The target is Plasmid stabilization protein, or possibly one domain of it: MKYRLVYTHRAIRDIDALELKVKQRIGKTLLRYESDPLKYAEPLKQSELGSYRFRIGDYRVIFDLEGVQIVVLRVGHRREIYKR

The starting binder is a nanobody, numbered sequentially along its chain: EVQLVESGGRLVRTGGSLRLSCAASGSISDFSRIGWFRQAPGKEREVVALIDSIFDYTWHADFVKGRFTISRDNAKNTVYLQMNSLKPEDTAVYYCAARYFGSSPQYWGQGTQVTVSS

Structure prediction before any mutation:
Amino acid sequence: MKYRLVYTHRAIRDIDALELKVKQRIGKTLLRYESDPLKYAEPLKQSELGSYRFRIGDYRVIFDLEGVQIVVLRVGHRREIYKR
Amino acid sequence: EVQLVESGGRLVRTGGSLRLSCAASGSISDFSRIGWFRQAPGKEREVVALIDSIFDYTWHADFVKGRFTISRDNAKNTVYLQMNSLKPEDTAVYYCAARYFGSSPQYWGQGTQVTVSS
Repeated sequence: MKYRLVYTHRAIRDIDALELKVKQRIGKTLLRYESDPLKYAEPLKQSELGSYRFRIGDYRVIFDLEGVQIVVLRVGHRREIYKR
Repeated sequence: EVQLVESGGRLVRTGGSLRLSCAASGSISDFSRIGWFRQAPGKEREVVALIDSIFDYTWHADFVKGRFTISRDNAKNTVYLQMNSLKPEDTAVYYCAARYFGSSPQYWGQGTQVTVSS
């Protein structure tokens, strides 16, 4: 089954705020994860942010799975992304 | 609906060079990702190189690293694949493919044949 990354408006704003080297690292890692997202995902149990996360260094990518779509909801530093 | 038209594929000798072009009917600045894929007879289609505008990076597969370079010319609305040091193993139909932001489907060109002779 081929998965496809898609991005919410909030996720795009999150990504746009990242420093360039961080942005590129996250993007290249997500390219690798796209083919089998559940292999790399951790479920989130008590979070209003989303259902799953990827860990990429000190950064987190929060997403839902909707069929073959990996719906990226949030991207941010681990110390900031869970606030509120 | 965007149309992608590849051109530039032809027969070249081992060690030769070739530049493929992908002309887009829509603005290439609107694509979140655009790139090149290839398919040799009897093999699965594989990604060769990408430009990602969400995360602002270019990427090349390990099997072409150092030999192929993806680039774009926004004024000409065209994406290129410069192919150097060609090997017989590079023989394939090369496809341009692109995505818009959000959940849009991936669009494909018709492909252009590259053949590398010994």

All structures and binding effects described here are predicted by computation, and none has been measured.

What does the replacement G102S do in the binder's CDR3 loop?

Result: G102S is favored by the calculation over the starting design and is carried forward. Serine, like glycine, only grazes target V6, but the neighboring binder residue F101 gains a backbone-to-backbone hydrogen bond with target Y7. Serine is less flexible than glycine and may steady the loop in a shape that allows this bond.

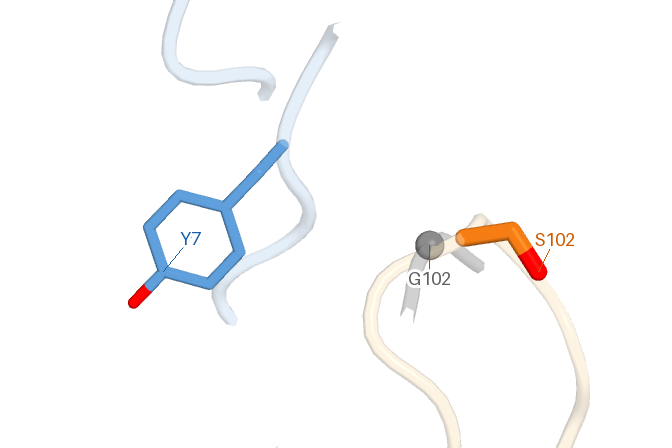
G102S near target Y7, with the old side chain in gray, the new one in orange and target residues in blue. Dashes in these pictures mark polar contacts in a single prediction; only those that persist from model to model count as bonds in the text.

How does R99Q, also in CDR3, compare with the best design so far?

Result: R99Q is predicted to be beneficial and is kept alongside G102S. Arginine lay against target R4 and formed a salt bridge with target E34, whereas glutamine hydrogen-bonds to the backbone of target L5. Binder F101 also gains contact with target Y7 and H9, and binder S104 gains a hydrogen bond to target Q69. A shorter, uncharged side chain may sit more comfortably near the positive R4 and let the loop settle along the target's strand.

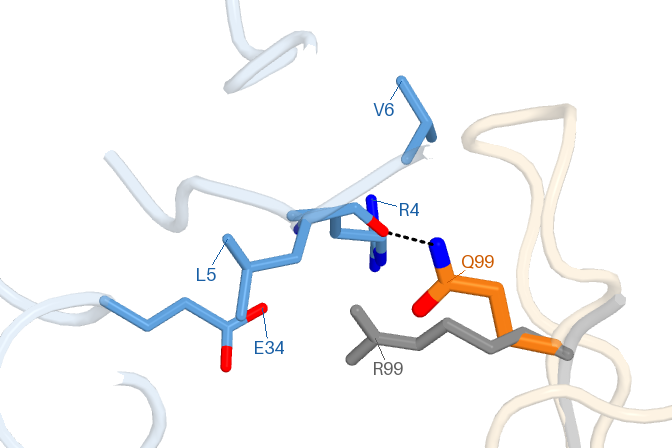
R99Q with target R4, L5, V6 and E34.

What happens when I54V shortens a hydrophobic side chain in CDR2?

Result: The mutant is predicted to be neutral, so I54 stays. Valine reaches the same target residues, Y7, I12 and I15, which suggests that either branched side chain suits this patch. Elsewhere, binder F37 picks up target M1, while binder S104 loses its contacts with target Q69 and binder Q106 its hydrogen bond to target R4.

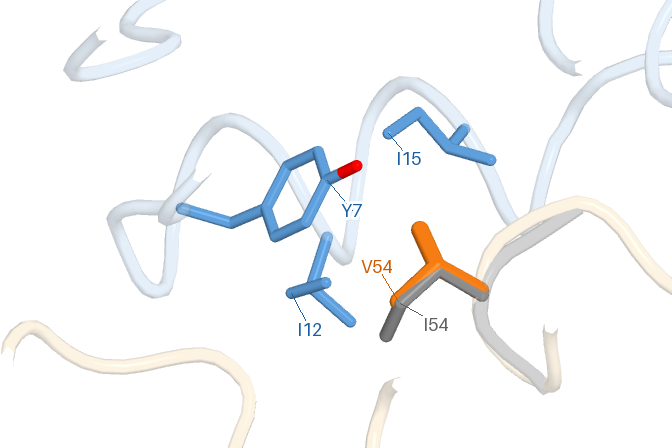
I54V beside target Y7, I12 and I15.

What is the effect of Y57F, which removes a hydroxyl from CDR2?

Result: The calculation is indifferent to Y57F, and tyrosine is retained. Tyrosine rests on target Q24, G27 and K28 and hydrogen-bonds to the G27 backbone. Phenylalanine gives up that bond and the Q24 contact but reaches target L31, which may compensate. The hydrogen bond from binder S104 to target Q69 is also lost.

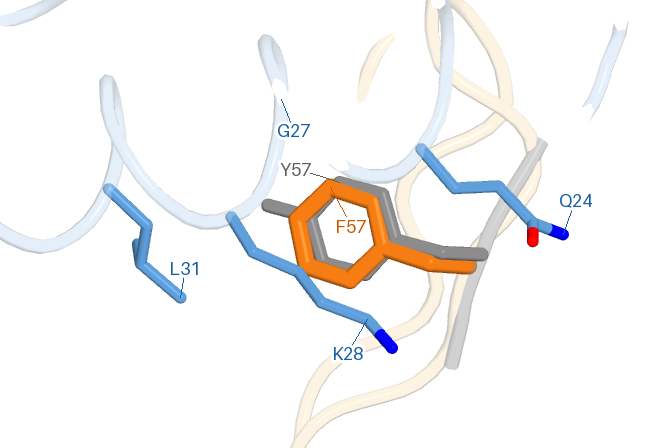
Y57F with target Q24, G27, K28 and L31.

How does the design respond to S32E, which adds a negative charge to CDR1?

Result: S32E is disfavored by the calculation and is dropped. Serine had no lasting contact with the target, and glutamate only brushes target Y7. Meanwhile, binder F101 loses its backbone bond to Y7 and its contact with target H9, and binder S104 no longer rests against target Q69. The larger, charged side chain seems to disturb CDR3 while offering little in return.

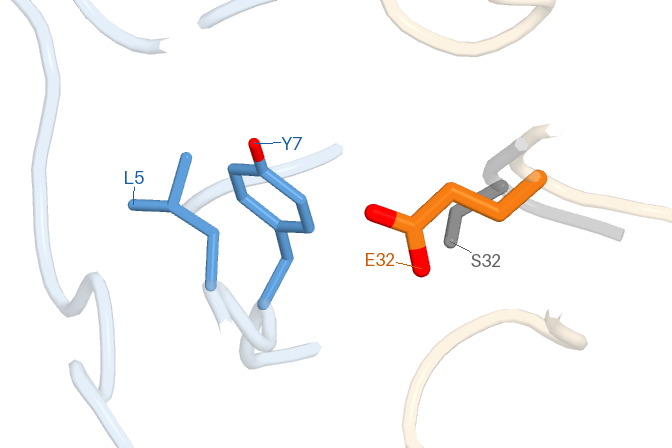
S32E near target L5 and Y7.

What follows when S104R puts a long, positive side chain in CDR3?

Result: The predicted effect is neutral, and S104 remains. Arginine keeps the backbone hydrogen bond to target R4 but loses serine's hydrogen bond and packing with target Q69. Binder Q106 also loses its bond to R4. These side-chain contacts therefore appear dispensable.

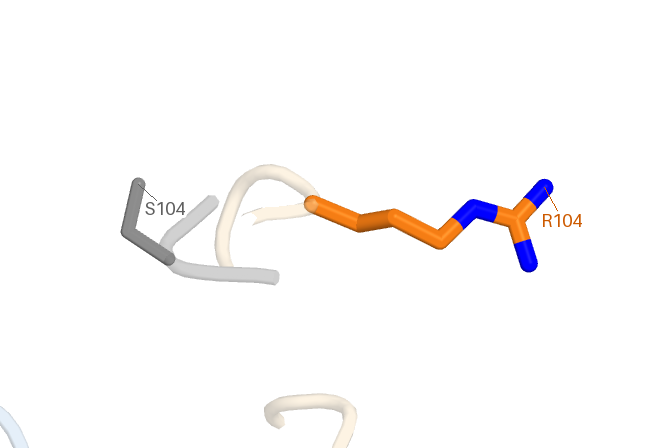
S104R, with the old binder superimposed on the new pose.

How does R33Y fare, trading a charge in CDR1 for an aromatic ring?

Result: R33Y is predicted to be strongly deleterious and is discarded. Arginine formed a salt bridge with target E34, while tyrosine finds no stable partner. Binder F101 also loses its backbone bond to target Y7 and its packing against Y7 and H9. The charge pair may anchor the binder, although this mutant cannot separate its loss from the disturbance of CDR3.

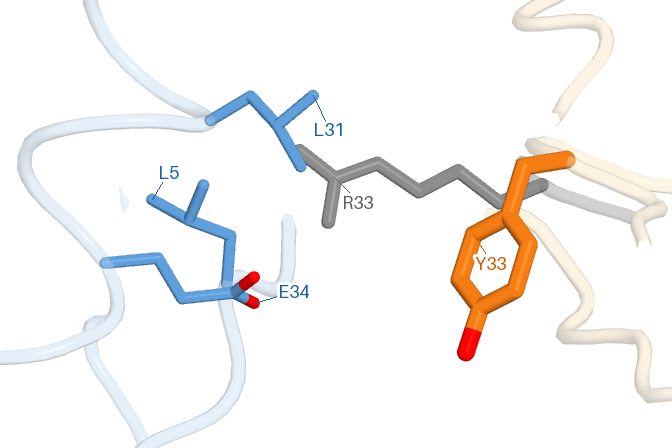
R33Y with target L5, L31 and E34.

What does F101E do, swapping a ring in CDR3 for an acid?

Result: F101E is neither favored nor disfavored by the calculation, so it is not adopted. Glutamate keeps the backbone bond to target Y7 and the contact with target I12, but not the ring's packing against target Y7 and H9. Binder S104 lets go of target Q69, and binder Q106 loses its bond to target R4. This tolerance suggests that the backbone matters more here than the ring.

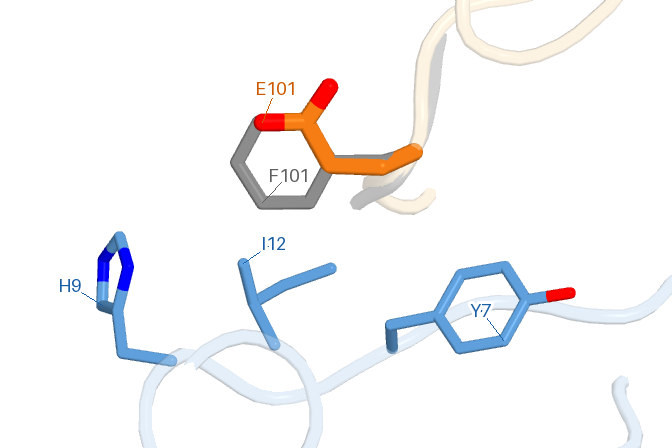
F101E beside target Y7, H9 and I12.

What about proline at the same position, F101P?

Result: The calculation favors F101P, which joins R99Q+G102S in the best design so far. Proline loses the packing against target Y7, H9 and I12, yet the backbone bond to Y7 persists, presumably through its carbonyl, since proline has no amide hydrogen. No new contact explains the gain. One possibility is that proline holds the loop in its bound shape.

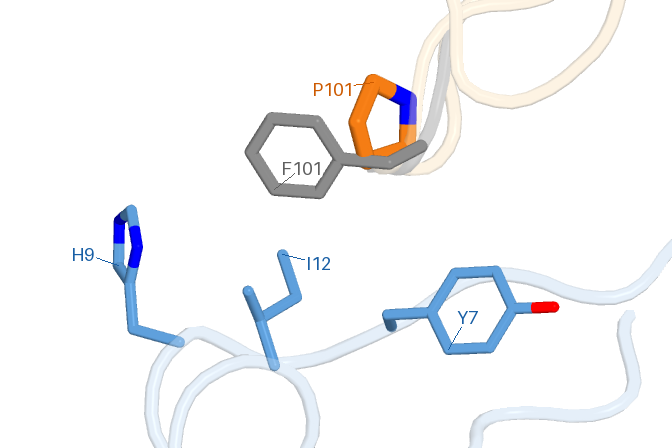
F101P beside target Y7, H9 and I12.

What comes of S103M, which places a longer, hydrophobic side chain in CDR3?

Result: This replacement is predicted to be neutral and is not kept. Serine lightly touches target V6 and Q69, and methionine only skims V6. It apparently finds no pocket in which to bury its extra surface.

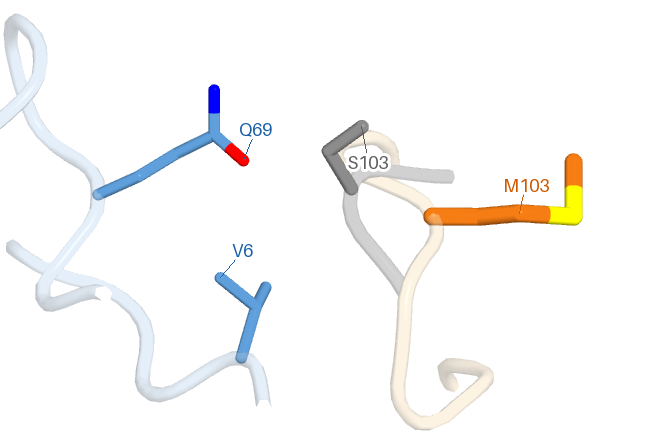
S103M with target V6 and Q69.

How does P101T, with a small branched side chain, compare?

Result: P101T is predicted to be deleterious, so proline stays. Threonine retains the backbone bond to target Y7 and even adds packing against target Y7 and I12. Phenylalanine, glutamate and threonine all pack more here than proline without matching it, which supports the idea that backbone restraint counts for more than side-chain contact.

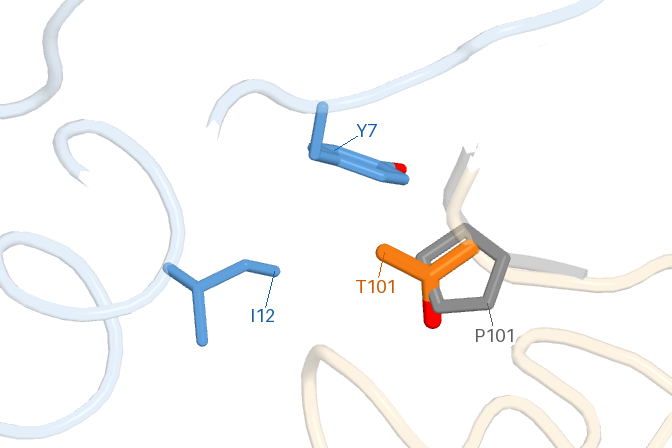
P101T next to target Y7 and I12.

What happens with R33N, a small polar replacement in CDR1?

Result: The calculation strongly disfavors R33N, and arginine is retained. Asparagine makes no persistent contact, and the salt bridge to target E34 disappears, this time without losses elsewhere. Since both a bulky and a small uncharged residue fare much worse, arginine's charge and reach are probably what matter.

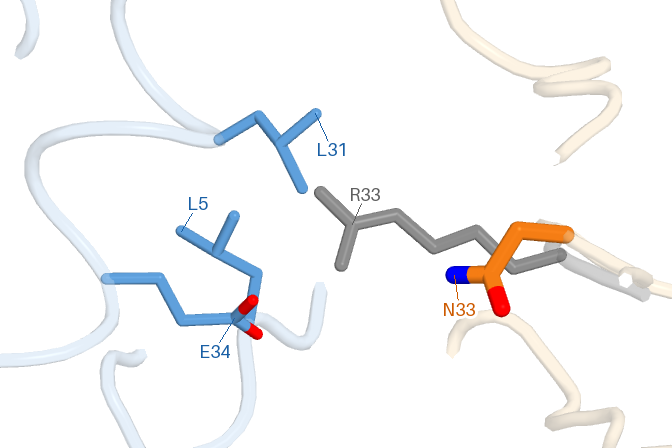
R33N with target L5, L31 and E34.

What does Y57F do now that the binder carries P101?

Result: It is again predicted to be neutral, and Y57 stays. Phenylalanine lacks the hydrogen bond to the backbone of target G27, but covers target Q24, G27 and K28 and adds L31. In both backgrounds, the ring lying on the helix seems sufficient without the hydroxyl.

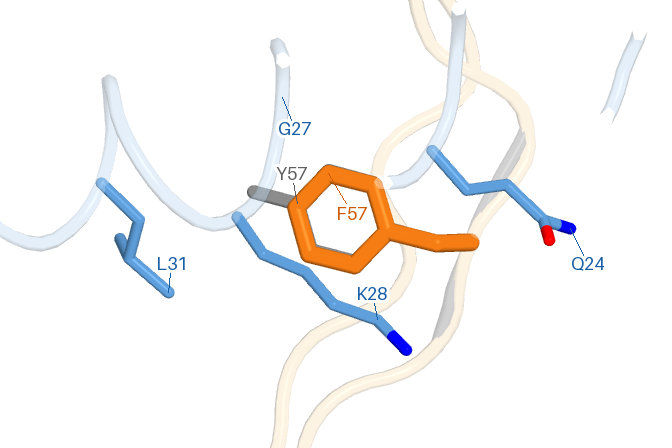
Y57F against target Q24, G27, K28 and L31.

How does the design take F55D, an acid in place of a CDR2 ring?

Result: F55D is predicted to be highly deleterious and is rejected. Phenylalanine nestles among target Y7, I15, K23, I26, G27 and L30. The mutant cannot be placed reliably on the target, so its contacts are unknown. A short, charged side chain would probably leave this largely hydrophobic pocket unfilled and be costly to bury.

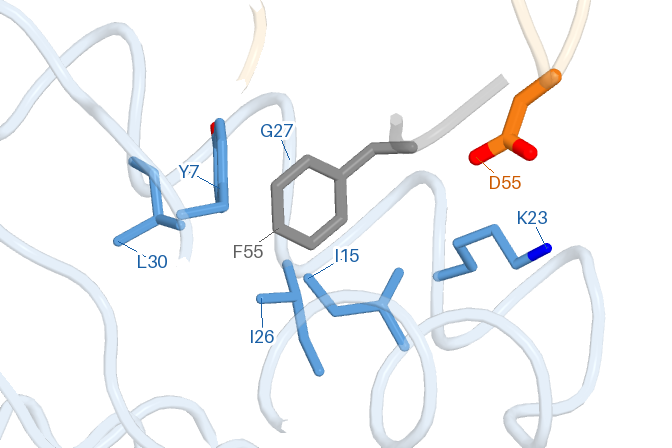
F55D superimposed on the earlier design's pose, with target Y7, I15, K23, I26, G27 and L30.

What is the effect of S103D, which brings a negative charge to CDR3?

Result: The calculation shows no clear preference, so S103 remains. Aspartate keeps the faint contact with target V6 and loses the one with target Q69. Serine, methionine and aspartate all fare alike, as expected of a position at the edge of the interface.

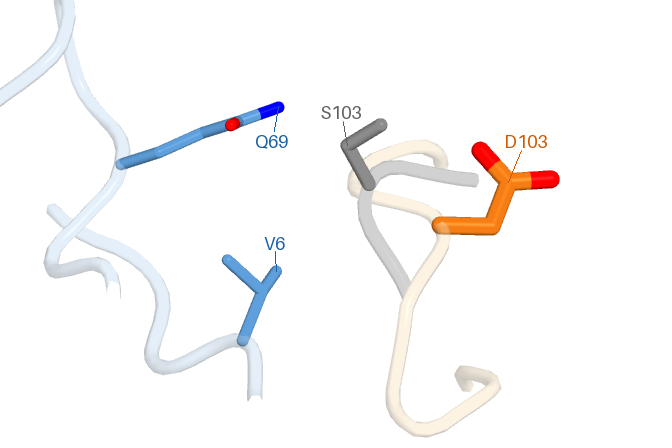
S103D with target V6 and Q69.

What happens when D56T removes a charge from CDR2?

Result: D56T is predicted to be neutral and is not carried forward. Aspartate lies against target K23 and forms a salt bridge with it, whereas threonine leans on target L20. Both keep a backbone hydrogen bond to target Q24. The new packing may offset the lost charge pair, or that pair may contribute little.

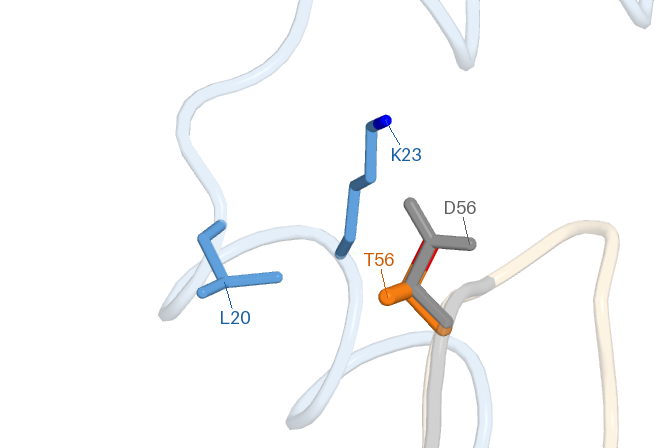
D56T near target L20 and K23.

The best design overall is R99Q+F101P+G102S, which the calculation strongly favors over the start and models with a confident interface: EVQLVESGGRLVRTGGSLRLSCAASGSISDFSRIGWFRQAPGKEREVVALIDSIFDYTWHADFVKGRFTISRDNAKNTVYLQMNSLKPEDTAVYYCAAQYPSSSPQYWGQGTQVTVSS

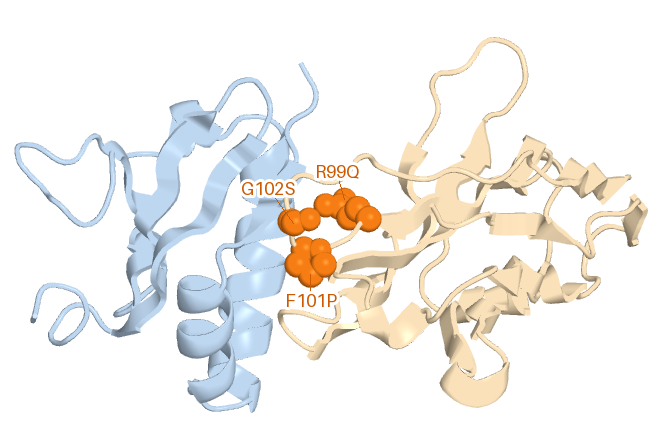
The final complex, with the target in pale blue, the binder in pale orange and the side chains that differ from the start as orange spheres.

Against this target, the predictions favor a binder anchored by a large hydrophobic side chain at 55, filling the pocket around target I15, I26 and L30, and by a long positive one at 33, reaching target E34. Around these, binder position 54 accepts isoleucine or valine, 56 aspartate or threonine, and 57 tyrosine or phenylalanine. Binder L50 and W59 cover target L31 but were not varied.

In CDR3, the predictions favor hydrogen bonds to the backbone of the target's strand, apparently helped by a restrained loop: glutamine at 99 bonding to target L5, proline at 101 bonding to target Y7, and serine rather than glycine at 102. Binder positions 103 and 104 tolerate the replacements tried, without benefit. The predictions argue most strongly against aspartate at 55 and uncharged residues at 33, and also against glutamate at 32 or exchanging the proline at 101 for threonine.